Substitutions in a nanobody modelled against a bacterial acylphosphatase

The surface covered by this nanobody was a patch made mostly of loops, bordered by helical residues and a little of one strand. It belonged to a bacterial acylphosphatase, a small enzyme that hydrolyses acyl phosphates. Every interface here was generated by a model and then scored, so structures and binding effects alike were predictions, not measurements.

Target sequence: MKGTRWLFSGRVQGVGFRWTCAERARLLGLDGWVRNLPDGRVEVLAQGPAGLVRQLLDHMKSNPGSIHVDTVTESPEPAEPAEPGFRVRR

Starting nanobody sequence: EVQLVESGGGLVQAGGSLRLSCAASGSISSIIRMGWYRQAPGKQRVVVASIYSLGATEYSNSVKGRFTISRDNAKNTVYLQMNSLKPEDTAVYYCWLLYSGVNHYWGQGTQVTVSS

The two are predicted to dock like this:
Amino acid sequence: MKGTRWLFSGRVQGVGFRWTCAERARLLGLDGWVRNLPDGRVEVLAQGPAGLVRQLLDHMKSNPGSIHVDTVTESPEPAEPAEPGFRVRR
Amino acid sequence: EVQLVESGGGLVQAGGSLRLSCAASGSISSIIRMGWYRQAPGKQRVVVASIYSLGATEYSNSVKGRFTISRDNAKNTVYLQMNSLKPEDTAVYYCWLLYSGVNHYWGQGTQVTVSS
């Protein structure tokens, strides 16, 4: 089972992005994680049905709260053992 | 507290079928996601199949087309129909349920052994 990896650029750190992302992903039942990168971007891995993964992406791109997404880079993630749940990582 | 009891495991010849059941101690109608994981000897526990509250299903590539996950909310039970079984499917199979995004529960596991 493979996942989807995103790199979000914009006003995405220090604005509640990780908590907002994790909350929505958990409501959708997706596996994965979100973390801040040292370069100011936020990295997300999401695993689940394509429609639910798209719903997570659409939610974050809608700029909830103080979040403002400028760009998103999407790539496939290599297969790895799935750990259940969605986590905020360092 | 939710308890999960798996059943339906056993010894089966390659090419055969088994149906695993997972009975939950509470209603499964409000569960966000439920699924089956398996752990072969000396290996990591990995996902086999999931069913989501909206009905979407997902399968690992190794079982797609052979296994089917389903649920019966009236019986608070989730099922895994396993067809065309292979020796590589030998593992302990665990039922897993996810409530409210962070509350999840594991069953005790049921052994499936597929002989060549």
């Amino acid at each position: 089972m493979k996942g989807t990896r995103w790199l979000f650029s914009g006003r995405v750190q220090g604005v509640g992005f990780r908590w907002t992302c994790a909350e929505r992903a958990r409501l959708l039942g997706l596996d994965g994680w979100v973390r801040n990168l040292p370069d100011g971007r936020v990295e997300v891995l999401a695993q689940g049905p394509a429609g639910l993964v798209r719903q997570l992406l659409d939610h974050m791109k809608s700029n909830p709260g103080s979040i403002h997404v400028d760009t998103v880079t999407e790539s496939p993630e290599p297969a790895e053992p799935a750990e259940p749940g969605f986590r905020v990582r360092r | 507290e939710v308890q999960l009891v798996e059943s339906g495991g056993g010894l089966v010849q390659a090419g055969g079928s088994l149906r695993l059941s997972c009975a939950a101690s509470g209603s499964i109608s409000s569960i966000i996601r439920m699924g089956w994981y398996r752990q072969a000897p000396g290996k990591q526990r990995v996902v086999v199949a999931s069913i989501y509250s909206l009905g979407a299903t997902e399968y690992s590539n190794s079982v797609k087309g052979r296994f089917t996950i389903s649920r019966d909310n009236a019986k608070n039970t989730v099922y895994l129909q396993m067809n065309s079984l292979k020796p590589e499917d030998t593992a302990v199979y665990y039922c897993w349920l996810l409530y409210s995004g962070v509350n999840h529960y594991w069953g005790q596991g049921t052994q499936v052994t597929v002989s060549s």

Numbering runs sequentially along each chain and follows no antibody scheme. Each mutant was compared with the parent sequence, meaning the best design up to that point. The initial parent was the starting nanobody, which could not be placed on the target with confidence.

The first mutant, p.Arg33Lys in CDR1 with p.Gly101Ala in CDR3, scored about level with the parent sequence and was not kept. Lysine preserved the positive charge and alanine added only a methyl group. Neither design had a reliable pose from which to read contacts.

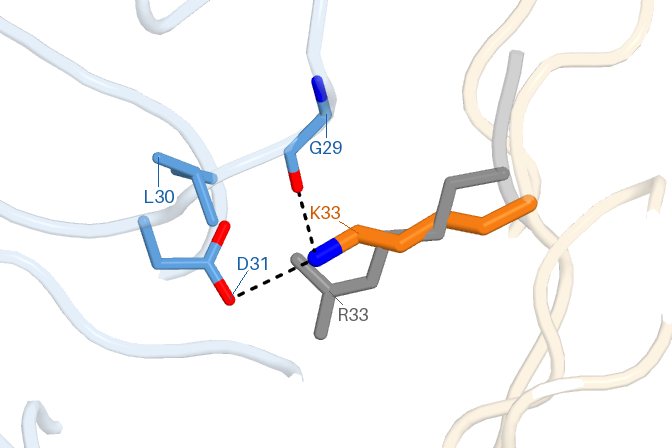
The p.Arg33Lys site, with the old side chain in gray, the new one in orange, and target Gly29, Leu30 and Asp31 in blue. Only one of the repeated predictions is pictured each time, with dashes for its possible hydrogen bonds; some don't hold up in repeat predictions, and the text doesn't count them.

At the same position, p.Arg33His scored below the parent sequence and was dropped. Histidine is shorter than arginine or lysine and mostly neutral, so a long, positive side chain may have mattered here. With the pose still uncertain, no contact could confirm that.

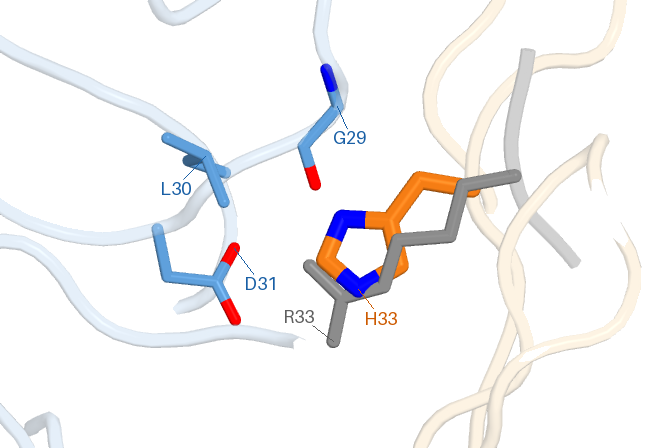
The p.Arg33His substitution beside target Gly29, Leu30 and Asp31.

In CDR3, p.Val102Gln made no appreciable difference, and valine stayed. Exchanging a small hydrophobic side chain for a longer polar one left the nanobody's placement unresolved.

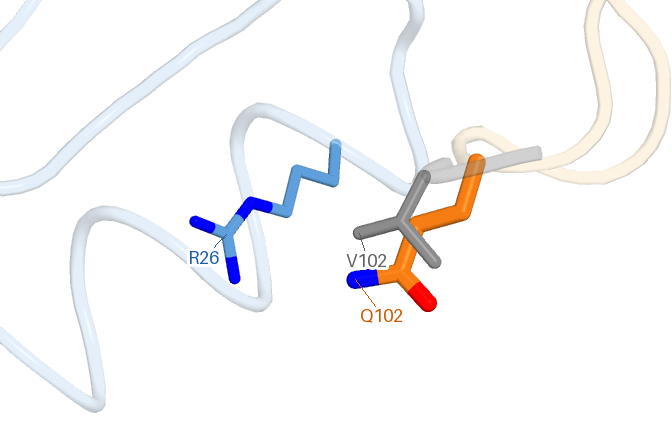
The p.Val102Gln substitution with target Arg26.

The CDR2 mutant p.Glu58Leu scored on a par with the parent sequence and was set aside. Replacing the negative charge with a hydrophobic group produced no dependable pose either.

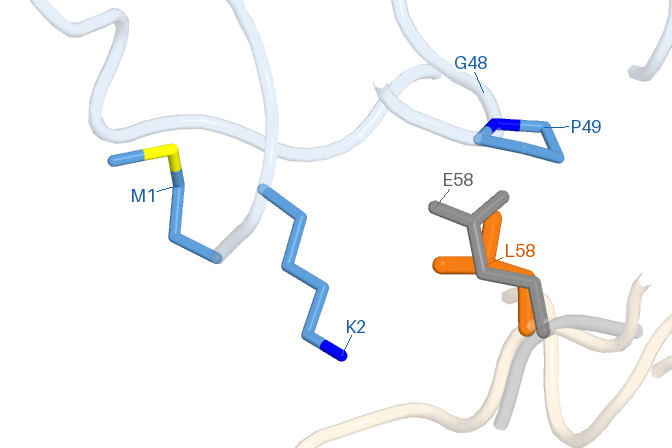
The p.Glu58Leu substitution with target Met1, Lys2, Gly48 and Pro49.

Also in CDR2, p.Tyr52Trp scored above the parent sequence and replaced it. The nanobody now had a well-defined pose, in which Trp52 hydrogen bonded to the backbone of target Leu28 and lay against target Gly29, Gly48, Pro49 and Leu52. Glycines leave the backbone accessible to a flat ring, while proline and leucine offer nonpolar surface. The indole, broader than tyrosine's ring and carrying its own NH donor, probably suited that combination.

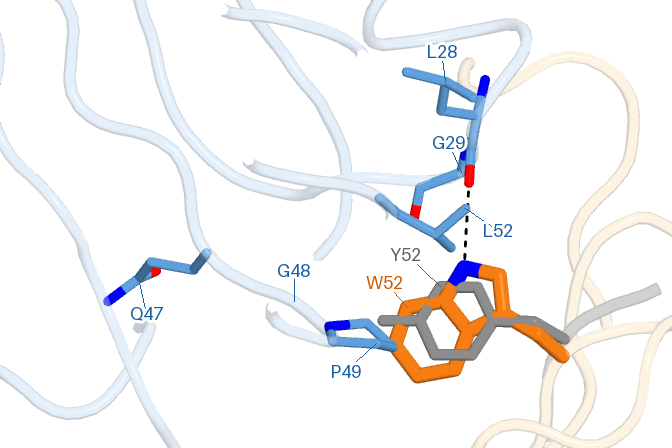
The p.Tyr52Trp substitution among target Leu28, Gly29, Gly48, Pro49 and Leu52.

Repeated with Trp52 present, p.Glu58Leu roughly tied with the parent sequence and was not adopted. Binder Glu58 had rested against target Met1, Gly48 and Pro49, and leucine kept Met1 and Gly48 but lost Pro49. The glutamate had formed no salt bridge, which may explain why its charge was dispensable.

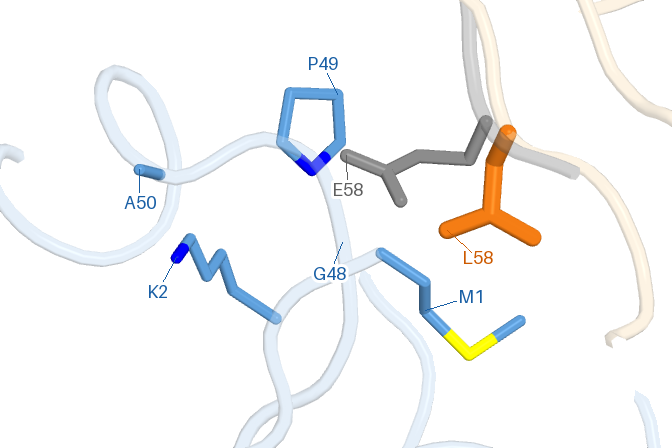
The p.Glu58Leu substitution near target Met1, Gly48, Pro49 and Ala50.

With p.Val102Tyr, the score was essentially unchanged, so the parent sequence stood. Both side chains contacted Arg26 in a target helix, and the larger ring found no additional partner.

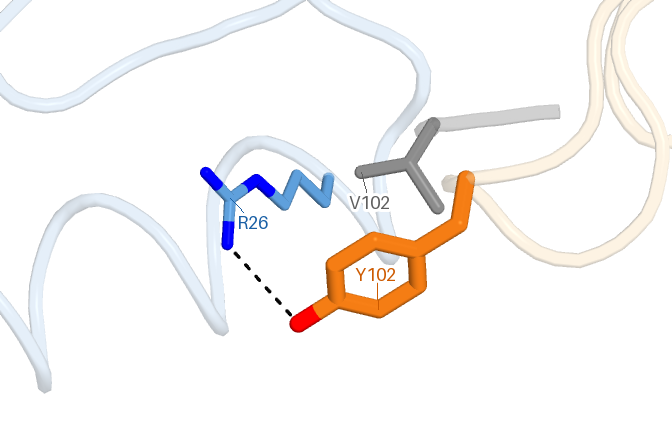
The p.Val102Tyr substitution next to target Arg26.

The CDR2 pair p.Ala56Ile and p.Glu58Ala scored about even with the parent sequence, and neither was retained. Binder Ile56 met target Pro49 just as alanine had. Binder Ala58 still reached target Met1 but no longer Gly48 or Pro49, and binder Trp52 also lost touch with Gly48. Those contacts seemed to count for little, unless the isoleucine offset their loss.

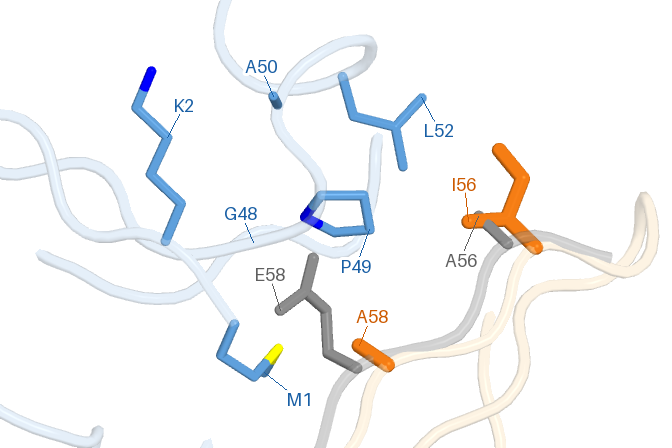
The p.Glu58Ala and p.Ala56Ile substitutions with target Met1, Gly48, Pro49 and Leu52.

Combining p.Glu58Asp with p.Ser100Thr in CDR3 left the score much as it was, and the parent sequence was kept. The shorter aspartate contacted only target Met1, while neither serine nor threonine at binder position 100 engaged the target consistently. Position 58 had now accepted leucine, alanine and aspartate without an evident cost.

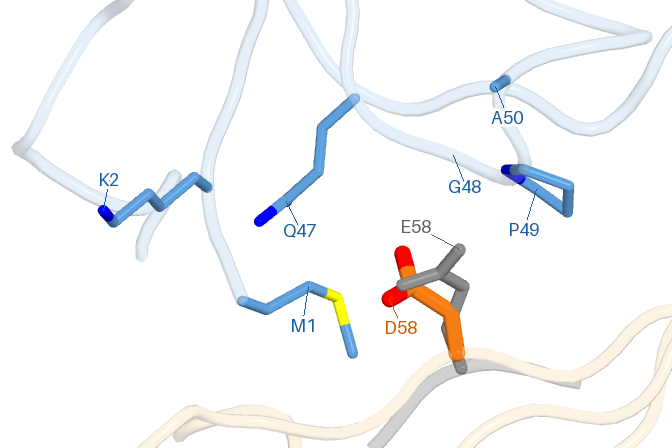
The p.Glu58Asp substitution with target Met1, Gln47, Gly48 and Pro49.

One residue along, p.Tyr59Leu scored neither clearly above nor below the parent sequence and was passed over. The backbone of binder Tyr59 had hydrogen bonded to the backbone of target Met1, whereas leucine only grazed that residue. This bond to the very end of the target chain apparently contributed little.

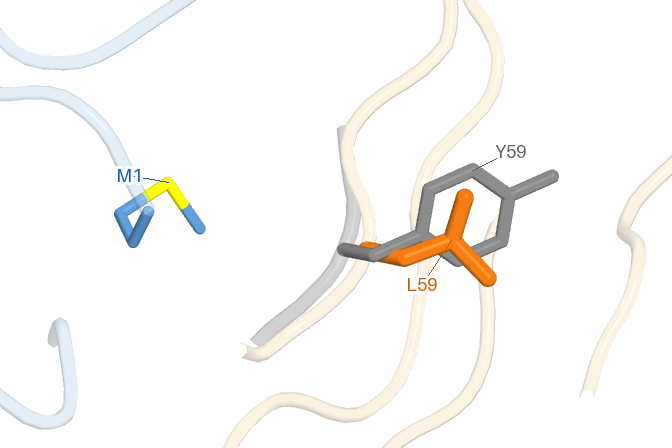
The p.Tyr59Leu substitution beside target Met1.

A mutant carrying p.Ile32Ser in CDR1 and p.Leu98His in CDR3 scored far below the parent sequence and was discarded. Binder Ile32 had lightly brushed the target from Arg26 to Gly29, and binder Leu98 had sat against Gly29. With both made more polar, the nanobody could no longer be placed reliably. Lost hydrophobic surface or altered loop shape could have been responsible, but this mutant did not separate the two substitutions.

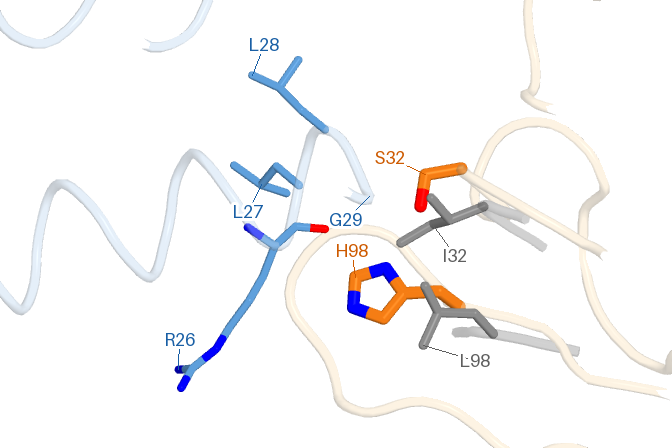
The p.Ile32Ser and p.Leu98His substitutions along target Arg26, Leu27, Leu28 and Gly29.

Within CDR3, p.Trp96Phe with p.Tyr99Asp scored above the parent sequence, and both were carried forward. Neither position had a persistent target contact before or after, so direct contacts did not explain the gain. Elsewhere, binder framework residue Tyr37 acquired a hydrogen bond to target Asp31. The smaller side chains may have let the nanobody settle differently, though neither could be credited alone.

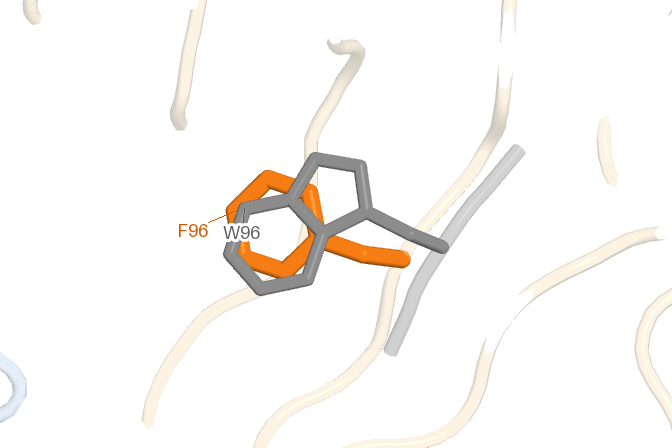
The p.Trp96Phe substitution, with no target residue near enough to be drawn.

Next, p.Ser50Arg in CDR2 scored above the parent sequence and became the new parent. Serine had made no lasting contact, but arginine reached target Met1 and formed a salt bridge with target Asp31. The hydrogen bond from binder Tyr37 to Asp31 disappeared. A long, positive side chain was plausibly a better partner for that carboxylate than a neutral hydroxyl.

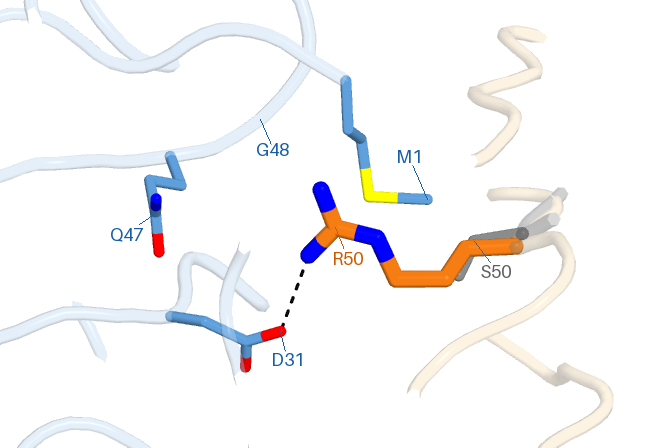
The p.Ser50Arg substitution with target Met1, Asp31, Gln47 and Gly48.

Together, p.Ile32Tyr and p.Glu58Trp put the score far below that of the parent sequence and were rejected. Binder Ile32 had been lying against target Leu27, and binder Glu58 against target Met1, Gly48 and Pro49, but the mutant had no trustworthy pose. Either aromatic ring might have been too bulky. Both mutants that altered Ile32 had lost the pose, which suggested a need for isoleucine's shape, although each carried a second substitution.

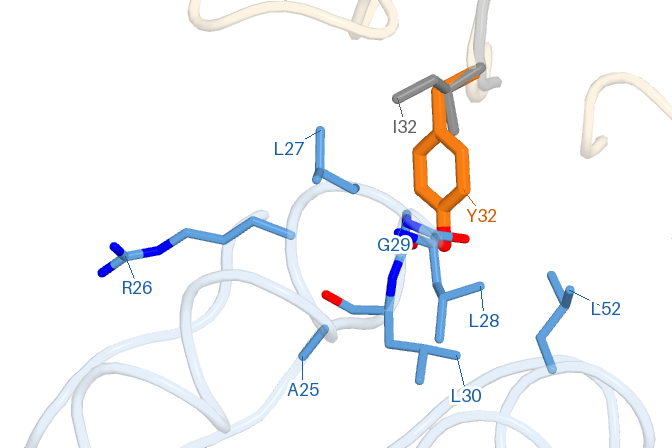
The p.Ile32Tyr substitution, overlaid on the parent's pose, with target Arg26, Leu27, Leu28 and Gly29.

The pairing of p.Leu54Gly in CDR2 with p.Leu98His scored above the parent sequence, and both substitutions were kept. Binder His98 preserved the contact with target Gly29 and added a hydrogen bond to the backbone of target Arg26, which a leucine side chain cannot make. Position 54 had no stable contact in either form. Binder Arg33 gained packing against target Gly29, and binder His104 against target Pro84, while binder Val102 lost target Leu27.

The new hydrogen bond was a plausible source of the gain, but glycine could also have helped by relaxing CDR2. The result cast more suspicion on p.Ile32Ser in the earlier mutant containing histidine, with the caveat that the parent sequence had changed in between.

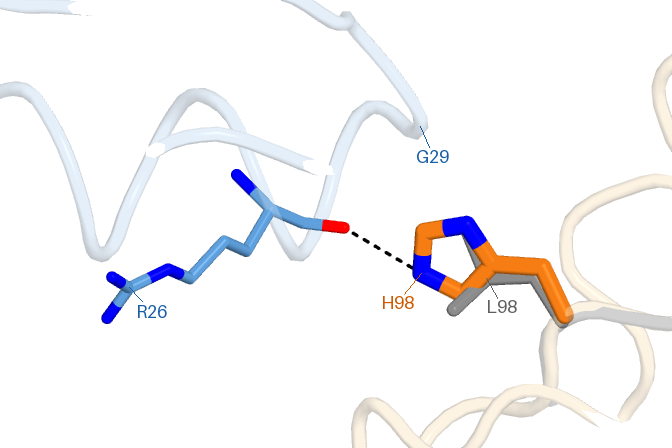
The p.Leu98His substitution with target Arg26 and Gly29.

On its own, p.Trp52Gly scored far below the parent sequence, so tryptophan stayed. The substitution removed the ring that had bonded to the backbone of target Leu28 and covered target Gly29, Pro49 and Leu52, and the pose became uncertain. Alongside the earlier comparison with tyrosine, this pointed to Trp52 as an anchor of the modelled interface.

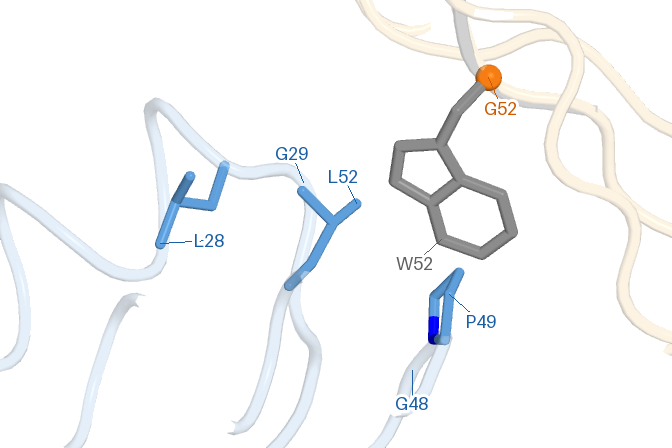
The p.Trp52Gly substitution, overlaid on the parent's pose, with target Leu28, Gly29, Pro49 and Leu52.

Adding a hydroxyl through p.Phe96Tyr gave a score far below the parent sequence's, and phenylalanine was retained. By this stage binder Phe96 contacted target Pro84, as did the tyrosine. However, binder Arg33 and Trp52 both lost their packing against target Gly29, and binder Asn61 lost a hydrogen bond to target Glu80, although binder His98 gained packing with target Arg26. The hydroxyl may have been hard to accommodate, shifting the interface. That would also fit the earlier gain when the larger tryptophan was replaced here.

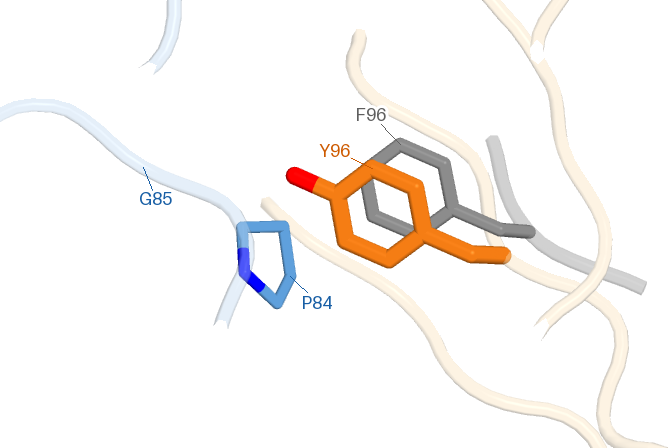
The p.Phe96Tyr substitution beside target Pro84 and Gly85.

The CDR3 mutant with p.Ser100Ile and p.Val102Ile scored about the same as the parent sequence and was not taken forward. Binder Ile100 settled against target Leu27, which serine had only skimmed, and binder Ile102 reached Leu27 as well as Arg26. Extra hydrophobic contact along this helix brought no predicted benefit.

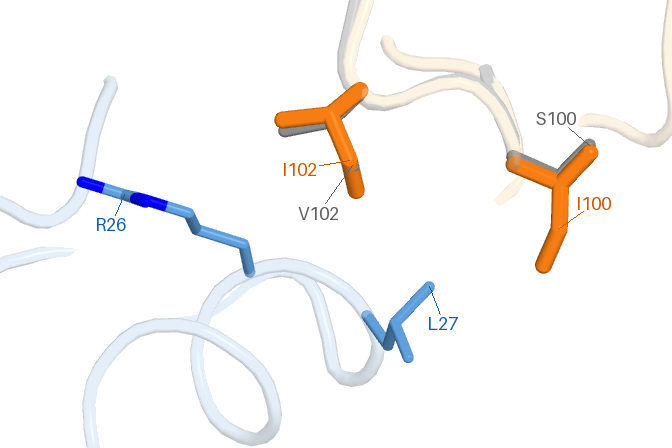
The p.Val102Ile and p.Ser100Ile substitutions with target Arg26 and Leu27.

Introducing p.Arg33Asn with p.Trp52Met sent the score far below that of the parent sequence, which was kept. Binder Arg33 had lain against target Gly29, hydrogen bonded to its backbone and formed a salt bridge with target Asp31, while binder Trp52 had held its site between target Leu28 and Pro49. The mutant could not be positioned with confidence. Asparagine lacks arginine's reach and charge, and methionine lacks the flat ring and NH donor, so either loss might have sufficed.

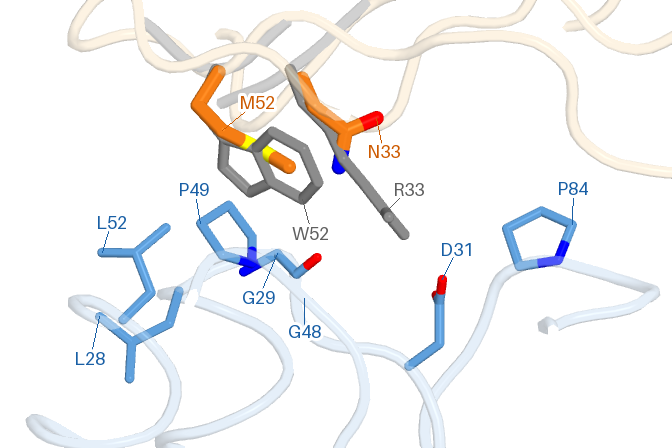
The p.Trp52Met and p.Arg33Asn substitutions, overlaid on the parent's pose, with target Leu28, Gly29, Asp31 and Pro49.

The best design overall carried p.Ser50Arg, p.Tyr52Trp, p.Leu54Gly, p.Trp96Phe, p.Leu98His and p.Tyr99Asp. It scored far above the starting nanobody and had a confidently predicted interface.

Final nanobody sequence: EVQLVESGGGLVQAGGSLRLSCAASGSISSIIRMGWYRQAPGKQRVVVARIWSGGATEYSNSVKGRFTISRDNAKNTVYLQMNSLKPEDTAVYYCFLHDSGVNHYWGQGTQVTVSS

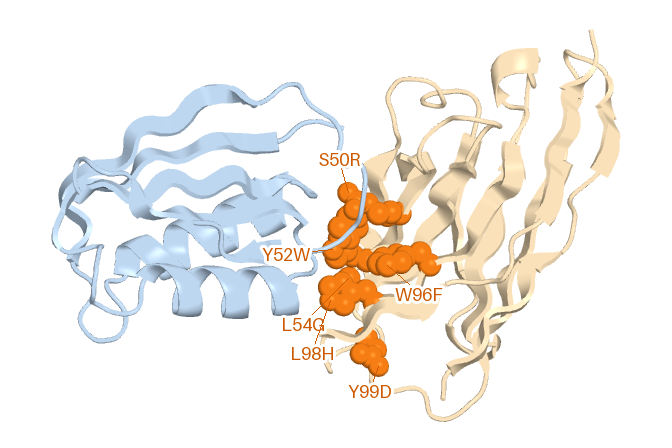
The whole final complex, with the target in pale blue, the binder in pale orange and the side chains that differ from the start as orange spheres.

For this target, the predictions favored a binder that covered the backbone around target Gly29 and paired with the nearby Asp31. The clearest preference was for tryptophan at binder position 52, supplying a broad ring and a hydrogen bond to the target backbone. Long, positive side chains were favored at binder positions 33 and 50, where arginines both formed salt bridges to Asp31. Histidine at binder position 98 offered a further bond to the target backbone, though its benefit was never separated from that of glycine at 54.

Around that core, the predictions favored phenylalanine at binder position 96, which joined binder Tyr37, His104 and Trp106 around target Pro84, and probably isoleucine at 32 against target Leu27. The binder framework also took part through Val47, against target Met1 and Pro81, and Asn61, hydrogen bonded to target Met1 and Glu80, but neither was varied.

Binder positions 56, 58, 59, 100 and 102 tolerated several substitutions without reward, so extra hydrophobic bulk there was not a route to stronger predicted binding. The predictions argued against removing the ring at 52, adding a hydroxyl at 96 or putting a short, neutral residue at 33. Less certainly, because they came only in paired substitutions, serine or tyrosine at 32 and tryptophan at 58 were also choices to avoid.